Nanobody substitutions against a bacterial DUF5666 domain

The target is a bacterial protein containing a DUF5666 domain. Its site is made of short strands and loops, with exposed hydrophobic side chains next to polar groups and accessible backbone. Every structure and binding outcome here is a computational prediction, and none comes from an assay.

Target sequence: MPNIAVEGDVIAIPGTTPYPPAVSGAWLSGPVTYANYSKVSINGVGVIYEARCTFTFTGVGPTPPGNPVSGTEDLTLSAGDTAVNGAQSSVLLDGDMETGTYGNQLQVVAPANPAATG

Starting nanobody: QVQLVESGGGLVQAGGSLRLSCAASGSILSINSMGWYRQAPGKQRELVAAITINGHTLYADSVKGRFTLSRDNAKNTVYLQMNSLKPEDTAVYYCNVFDTRDYWGQGTQVTVSS

Modelled complex:
């Protein structure tokens, strides 16, 4: 079973696909924000079911050359829901990942501490 | 304002080792994550290694087992120990620090010769 994610366990990775119609530019990640269950924690840190991040693009387009282009992509990484994993998938787990249209990602990196978290 | 000081890049023979460091200083509120990206000429930038505020590390598949990321929280410094270097590791390596926003270093060249 993958480890349960808590606040701080999600990395935002900026993508490399320009926001249309840009031909060049860069994405930057904003803060990762979390949703947790109000009374569920591990070592005083909230267990999360959702992580969100707004990525912001700044670049230039071809028409005219150098024309400024900006944009955003909002990603939401949510605990999955399947008939088999409904209760067990009500929280984010190590390895859960969301990839956006422009290659922006949110990825859970949760601790491998079997003795402490049990 | 966060300032990044990168060091440790250079030229090394294949099979050799290098240790990169990146120290964050300035108006630091709370470091959420630190890590390294790299970009070779004509290629897209890729994540090499990152460490979260909770101390968890993520490595690119191409460097697992050869590279080790560590963090000194007292010094707001991240280290990348690079062992068993290969010519395909040649790239500019960029330190990335997220405090309240992304901060990026100027890059340090790593060149691995055969």
């Amino acid at each position: 079973m993958p480890n349960i994610a808590v606040e701080g366990d999600v990395i935002a990775i900026p993508g490399t696909t320009p926001y249309p119609p840009a031909v060049s530019g860069a994405w930057l990640s904003g803060p990762v924000t979390y949703a947790n269950y109000s009374k569920v924690s591990i070592n005083g840190v909230g267990v999360i079911y959702e992580a969100r991040c707004t990525f912001t693009f700044t670049g230039v387009g071809p028409t005219p050359p150098g024309n400024p282009v900006s944009g955003t992509e909002d990603l939401t990484l949510s605990a999955g829901d399947t008939a088999v994993n409904g209760a067990q998938s009500s929280v984010l787990l190590d390895g859960d990942m969301e990839t956006g249209t422009y290659g922006n990602q949110l990825q859970v990196v949760a601790p491998a501490n079997p003795a402490a978290t049990g | 304002q966060v300032q990044l000081v990168e060091s440790g890049g250079g030229l090394v023979q294949a099979g050799g080792s290098l240790r990169l460091s990146c120290a964050a200083s300035g108006s630091i509120l709370s470091i959420n994550s630190m890590g390294w990206y790299r970009q070779a000429p004509g290629k897209q930038r890729e994540l090499v290694a990152a460490i979260t505020i909770n101390g968890h590390t993520l490595y690119a598949d191409s460097v697992k087992g050869r590279f080790t990321l560590s963090r000194d929280n007292a010094k707001n410094t991240v280290y990348l120990q690079m062992n068993s270097l290969k010519p395909e590791d040649t790239a500019v390596y960029y330190c990335n620090v997220f405090d309240t926003r992304d901060y990026w270093g100027q890059g340090t060249q790593v060149t691995v010769s055969s």

Numbering runs sequentially along each chain, without an antibody scheme. Initially, the binder's CDR2 lies over target residues Glu7 to Ile11 and Val109 to Pro111, CDR3 meets Ser29 to Pro31, and the framework touches Ile13, Thr16 and Leu28. Each mutant is compared with the parent sequence, meaning the best design so far.

I53K with D99N leaves the nanobody a stronger predicted binder. In CDR2, Lys53 rests against target Gly8 as the isoleucine did. In CDR3, Asn99 grazes target Ser29 to Pro31, where the aspartate made no steady contact. The binder shifts, bringing its Ala50 onto target Ile11 but costing its Asp102 the hydrogen bonds to Ser29. Neither substitution can be credited alone, and both pass into the parent sequence.

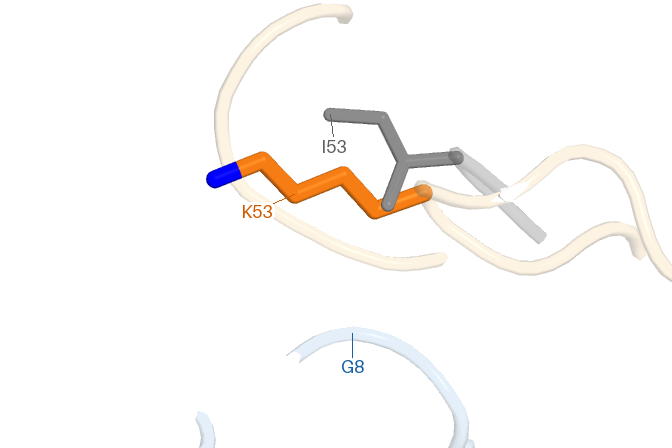
I53K beside target Gly8, with the old side chain in gray, the new one in orange and target residues in blue. Here and below, any dashes link polar atoms that lie close in one sampled model; the text follows the consensus of the predictions, so the two can differ.

Against the parent sequence, T52N, L58K and T100E together likely lose heavily on binding. No reliable complex emerges. Binder Thr52 and Leu58 both lay against target Val109, while Thr100 had no stable contact. A lysine charge on that hydrophobic surface could be costly, though it is not tested alone.

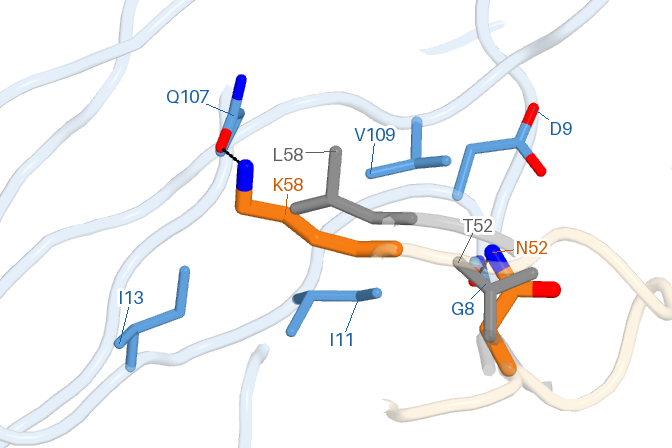
T52N and L58K near target Asp9, Ile11 and Val109.

For predicted binding, S33A in CDR1 is harmful. The serine sat against target Ile11, and the mutant cannot be placed with confidence. Only a hydroxyl is removed, and the contacts do not explain why it matters.

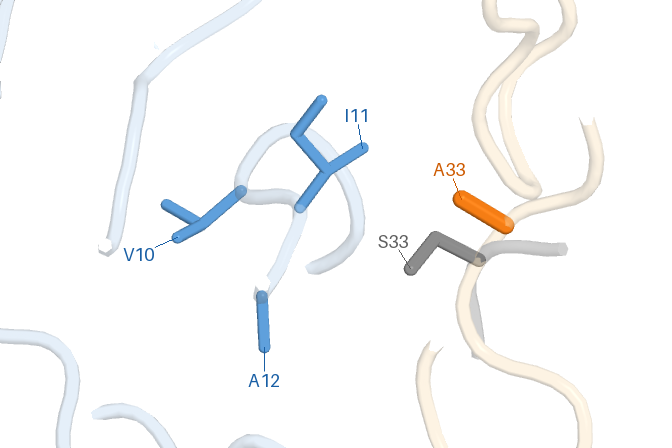
S33A near target Val10, Ile11 and Ala12.

With H56R and N99V, the modelled association seems to deteriorate, and the binding mode becomes uncertain. Binder His56 hydrogen-bonded to target Asp9 and the Val109 backbone while lying along Val109 to Pro111. Arginine could pair with an aspartate but may not reproduce that compact fit. The valine, replacing a lightly engaged asparagine, may also contribute.

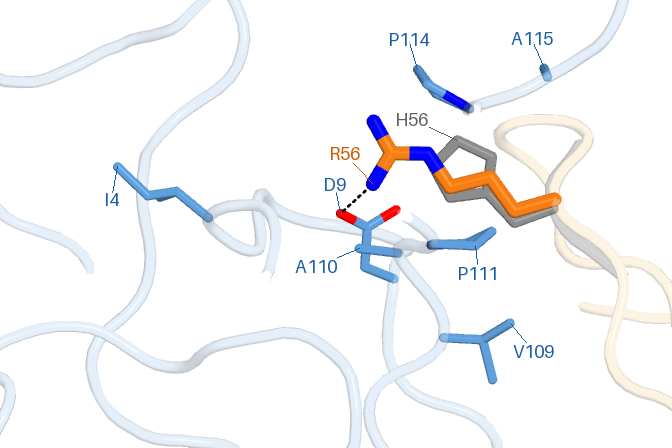
H56R near target Asp9, Val109, Ala110 and Pro111.

The prediction for F98N is that it strongly stabilizes binding. This CDR3 phenylalanine leaned on target Ser29, Gly30 and Pro31, whereas asparagine hydrogen-bonds to Ser29 and the Gly30 backbone. A small amide probably suits these exposed polar groups better than a ring does. Elsewhere, binder Asn32 gains hydrogen bonds to target Tyr34 and the Val10 backbone, and binder Arg45 reaches the Pro14 backbone. Asn98 joins the parent sequence.

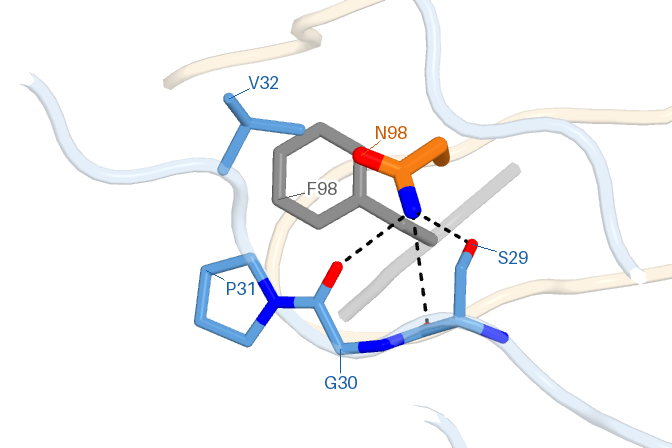
F98N beside target Ser29, Gly30 and Pro31.

T52N, now alone, leaves the nanobody about as good a binder in the model. The threonine touched target Ile11 and Val109. Asparagine stays on Ile11 and hydrogen-bonds to the Asp9 and Val109 backbones, while binder Asn32 loses its bond to Tyr34. The changes may simply offset each other, and the parent sequence keeps Thr52.

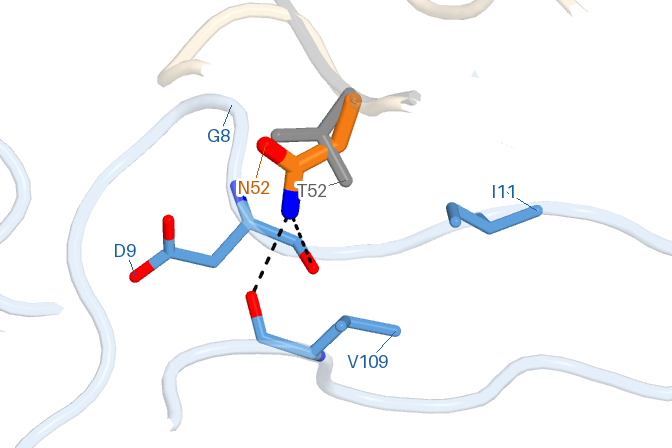
T52N among target Asp9, Ile11 and Val109.

Compared with the parent sequence, N32F with N99V likely loses by a wide margin. Phe32 in CDR1 settles on target Pro31, but its ring cannot make the asparagine's hydrogen bonds to Val10 and Tyr34. Val99 gives up a faint contact with Pro31, and binder Asn98 loses the Gly30 backbone. Trading polar contacts for hydrophobic surface seems a poor exchange here.

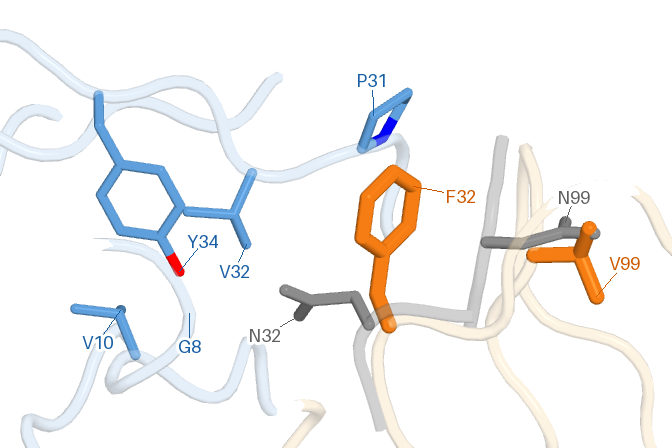
N32F and N99V near target Val10, Pro31 and Tyr34.

For binding, L58F with N98D is predicted to be very harmful. Binder Leu58 spanned target Ile11, Gln107 and Val109, but phenylalanine holds only Val109. Asp98 merely brushes the target, without the hydrogen bonds to Ser29 and Gly30, perhaps because a carboxylate cannot donate as an amide does. Either change could account for the loss.

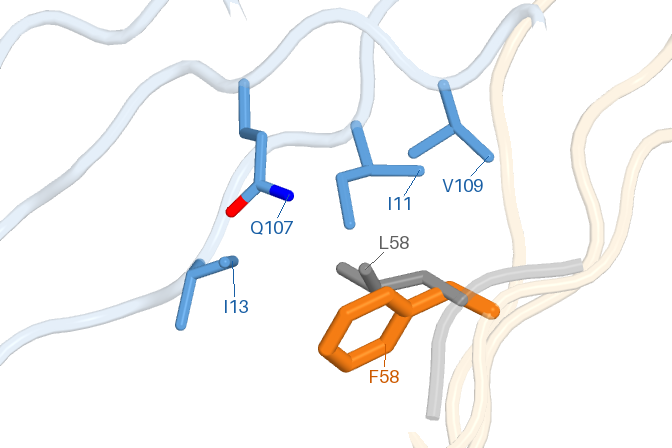
L58F near target Ile11, Gln107 and Val109.

With A50N and D102N, the computed association seems to deteriorate sharply, and no dependable arrangement is found. In CDR2, Ala50 just reached target Ile11, an unpromising neighbour for a larger polar group. In CDR3, Asp102 lay on target Leu28 and hydrogen-bonded to Ser29 through side chain and backbone. The two effects cannot be separated.

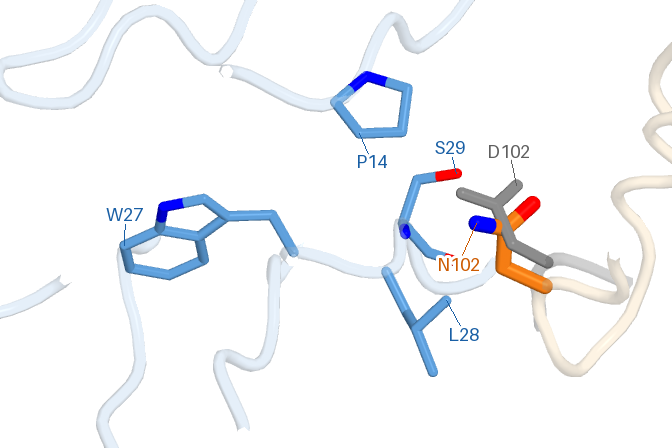
D102N near target Trp27, Leu28 and Ser29.

The predicted verdict on S33V is strongly destabilizing. Valine presses on target Ile11, which the serine only skims in this parent sequence, yet neighbouring binder Asn32 loses its hold on target Val10, Val32 and Tyr34. Since alanine also fared worse, the serine hydroxyl may help to set the shape of CDR1.

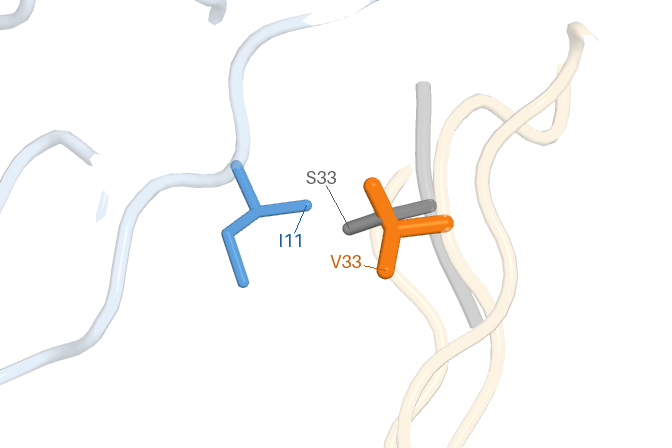
S33V beside target Ile11.

L58M leaves the nanobody a roughly equal predicted binder. Methionine covers target Ile11, Gln107 and Val109 just as leucine does, suggesting that a flexible nonpolar chain of similar size is enough. Leu58 stays.

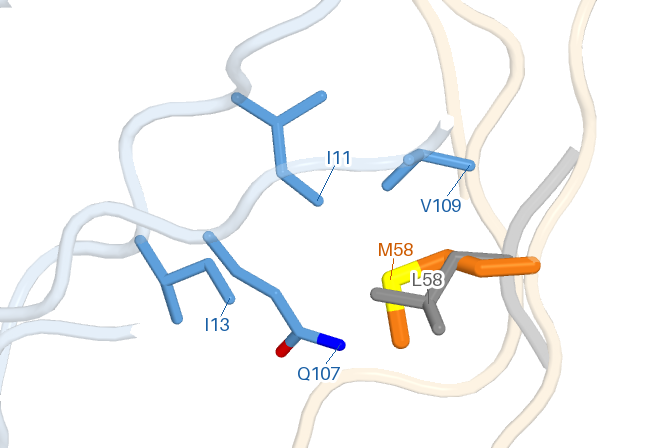
L58M near target Ile11, Gln107 and Val109.

Against the parent sequence, A50W with H56I likely loses badly on binding, and the model offers no trustworthy complex. Tryptophan adds great bulk where alanine just met target Ile11. Isoleucine cannot supply the histidine's hydrogen bonds to target Asp9 and the Val109 and Ala112 backbones. Crowding and lost polar contacts are both plausible causes.

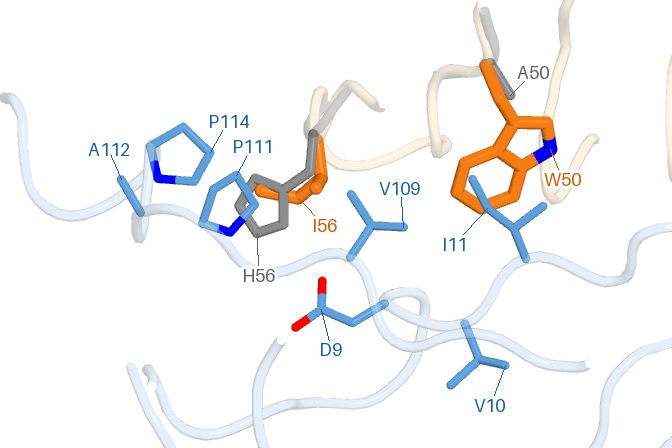
H56I and A50W, laid onto the parent complex, near target Asp9, Ile11 and Val109.

For predicted binding, S33Y, H56F and T100S are very harmful in combination. Tyr33 reaches further than serine, hydrogen-bonding to target Ser29 and the Ala12 backbone, but binder Asn32 again loses its contacts. Phe56 still lies along target Val109 to Pro111, without the histidine's hydrogen bonds, which suggests that a ring alone may not suffice. Ser100 remains as peripheral as the threonine was.

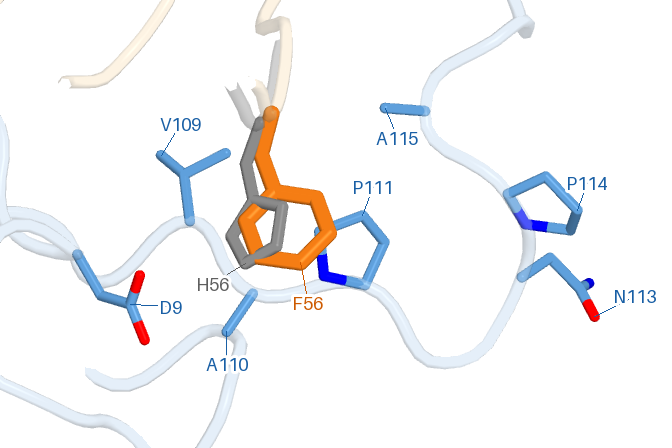
H56F near target Asp9, Val109, Ala110 and Pro111.

With T100E, D102G and Y103H, all in CDR3, the modelled association seems to improve. Glu100 lies on target Gly30 and pairs backbone to backbone with Ser29, a role previously filled by Asp102. Gly102 only skims target Leu28, and His103 now rests on it, whereas the tyrosine had no lasting contact. The binder shifts, placing its Tyr37 on Pro14 and Ala50 on Ile11 and releasing the Asn32 contacts, which are evidently dispensable in this arrangement. Glycine may let the loop refit, but the gain belongs to the set, and all three enter the parent sequence.

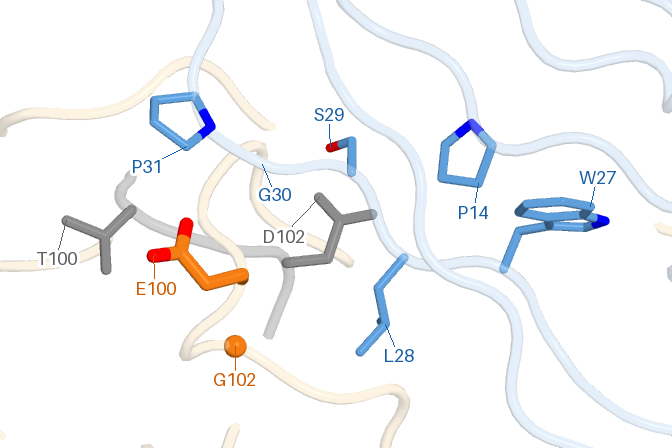
D102G and T100E near target Leu28, Ser29 and Gly30.

A50I is predicted to destabilize binding severely. Isoleucine contacts target Ile11 as alanine did, but the binder moves. Its Asn32 finds target Gly30 to Val32, while framework Tyr37 leaves Ile13 and Pro14 and Gln44 loses its hydrogen bond to Thr16. The extra bulk probably levers the framework away.

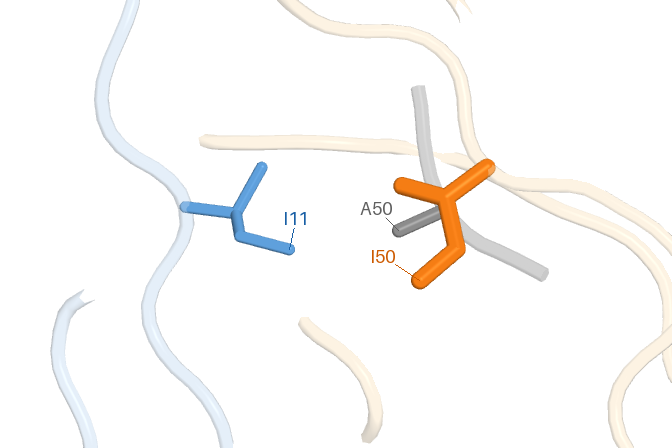
A50I beside target Ile11.

T52I with H103Y leaves the nanobody a much weaker predicted binder, with no well-defined complex. Binder Thr52 sat among target Asp9, Ile11 and Val109, where asparagine was tolerated earlier, so a wholly nonpolar residue may fit poorly. Restoring Tyr103 also replaces the histidine that lay on Leu28, and the cause remains open.

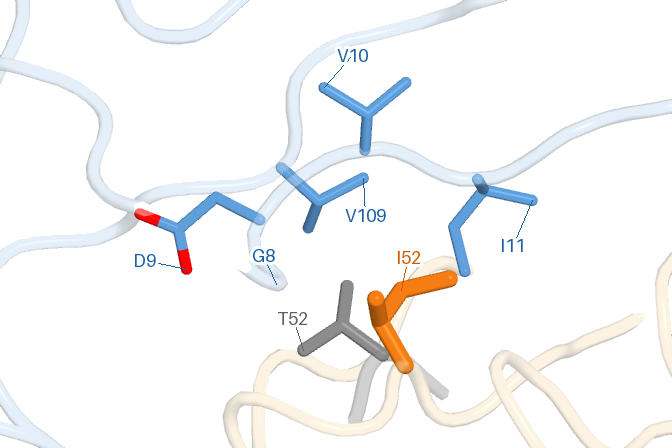
T52I, laid onto the parent complex, near target Asp9, Ile11 and Val109.

The best design overall carries I53K, F98N, D99N, T100E, D102G and Y103H. It is predicted to bind far better than the starting nanobody, with a confidently modelled interface.

Final nanobody: QVQLVESGGGLVQAGGSLRLSCAASGSILSINSMGWYRQAPGKQRELVAAITKNGHTLYADSVKGRFTLSRDNAKNTVYLQMNSLKPEDTAVYYCNVNNERGHWGQGTQVTVSS

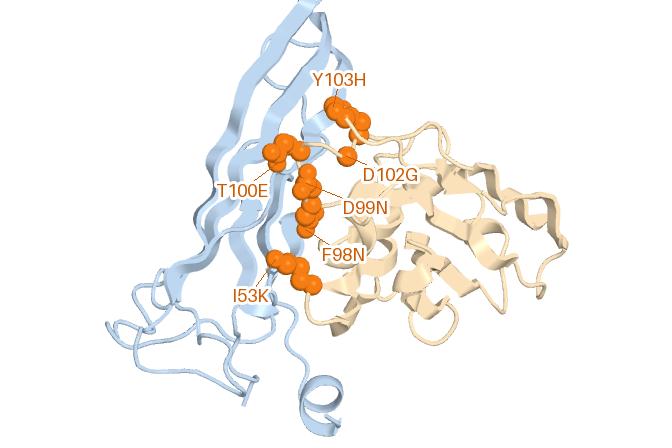
The whole final complex, with the target in pale blue, the binder in pale orange and side chains that differ from the start as orange spheres.

The predictions favor a binder that covers this target's hydrophobic side chains with modest bulk and satisfies the polar groups beside them. Around target Ile11 and Val109, that means alanine at binder position 50, threonine or asparagine at 52, and leucine or methionine at 58. Binder Asn54 and His56 supply hydrogen bonds to target Asp9 and nearby backbone. Every mutant replacing His56 fares worse, although each carries other substitutions too.

At target Ser29, the clearest preference is for a neutral amide at binder position 98. In the final design, Asn98 bonds to Ser29 and the Ala12 backbone, positions 99 and 100 pair with Ser29 through their main chain, and His103 and Trp104 cover Leu28. Framework Tyr37, Gln44, Arg45 and Leu47 hold target Ile13 to Thr16. The predictions argue against enlarging Ala50, replacing Ser33 or returning to phenylalanine at 98, and, less directly, against charge or an aromatic ring at 58.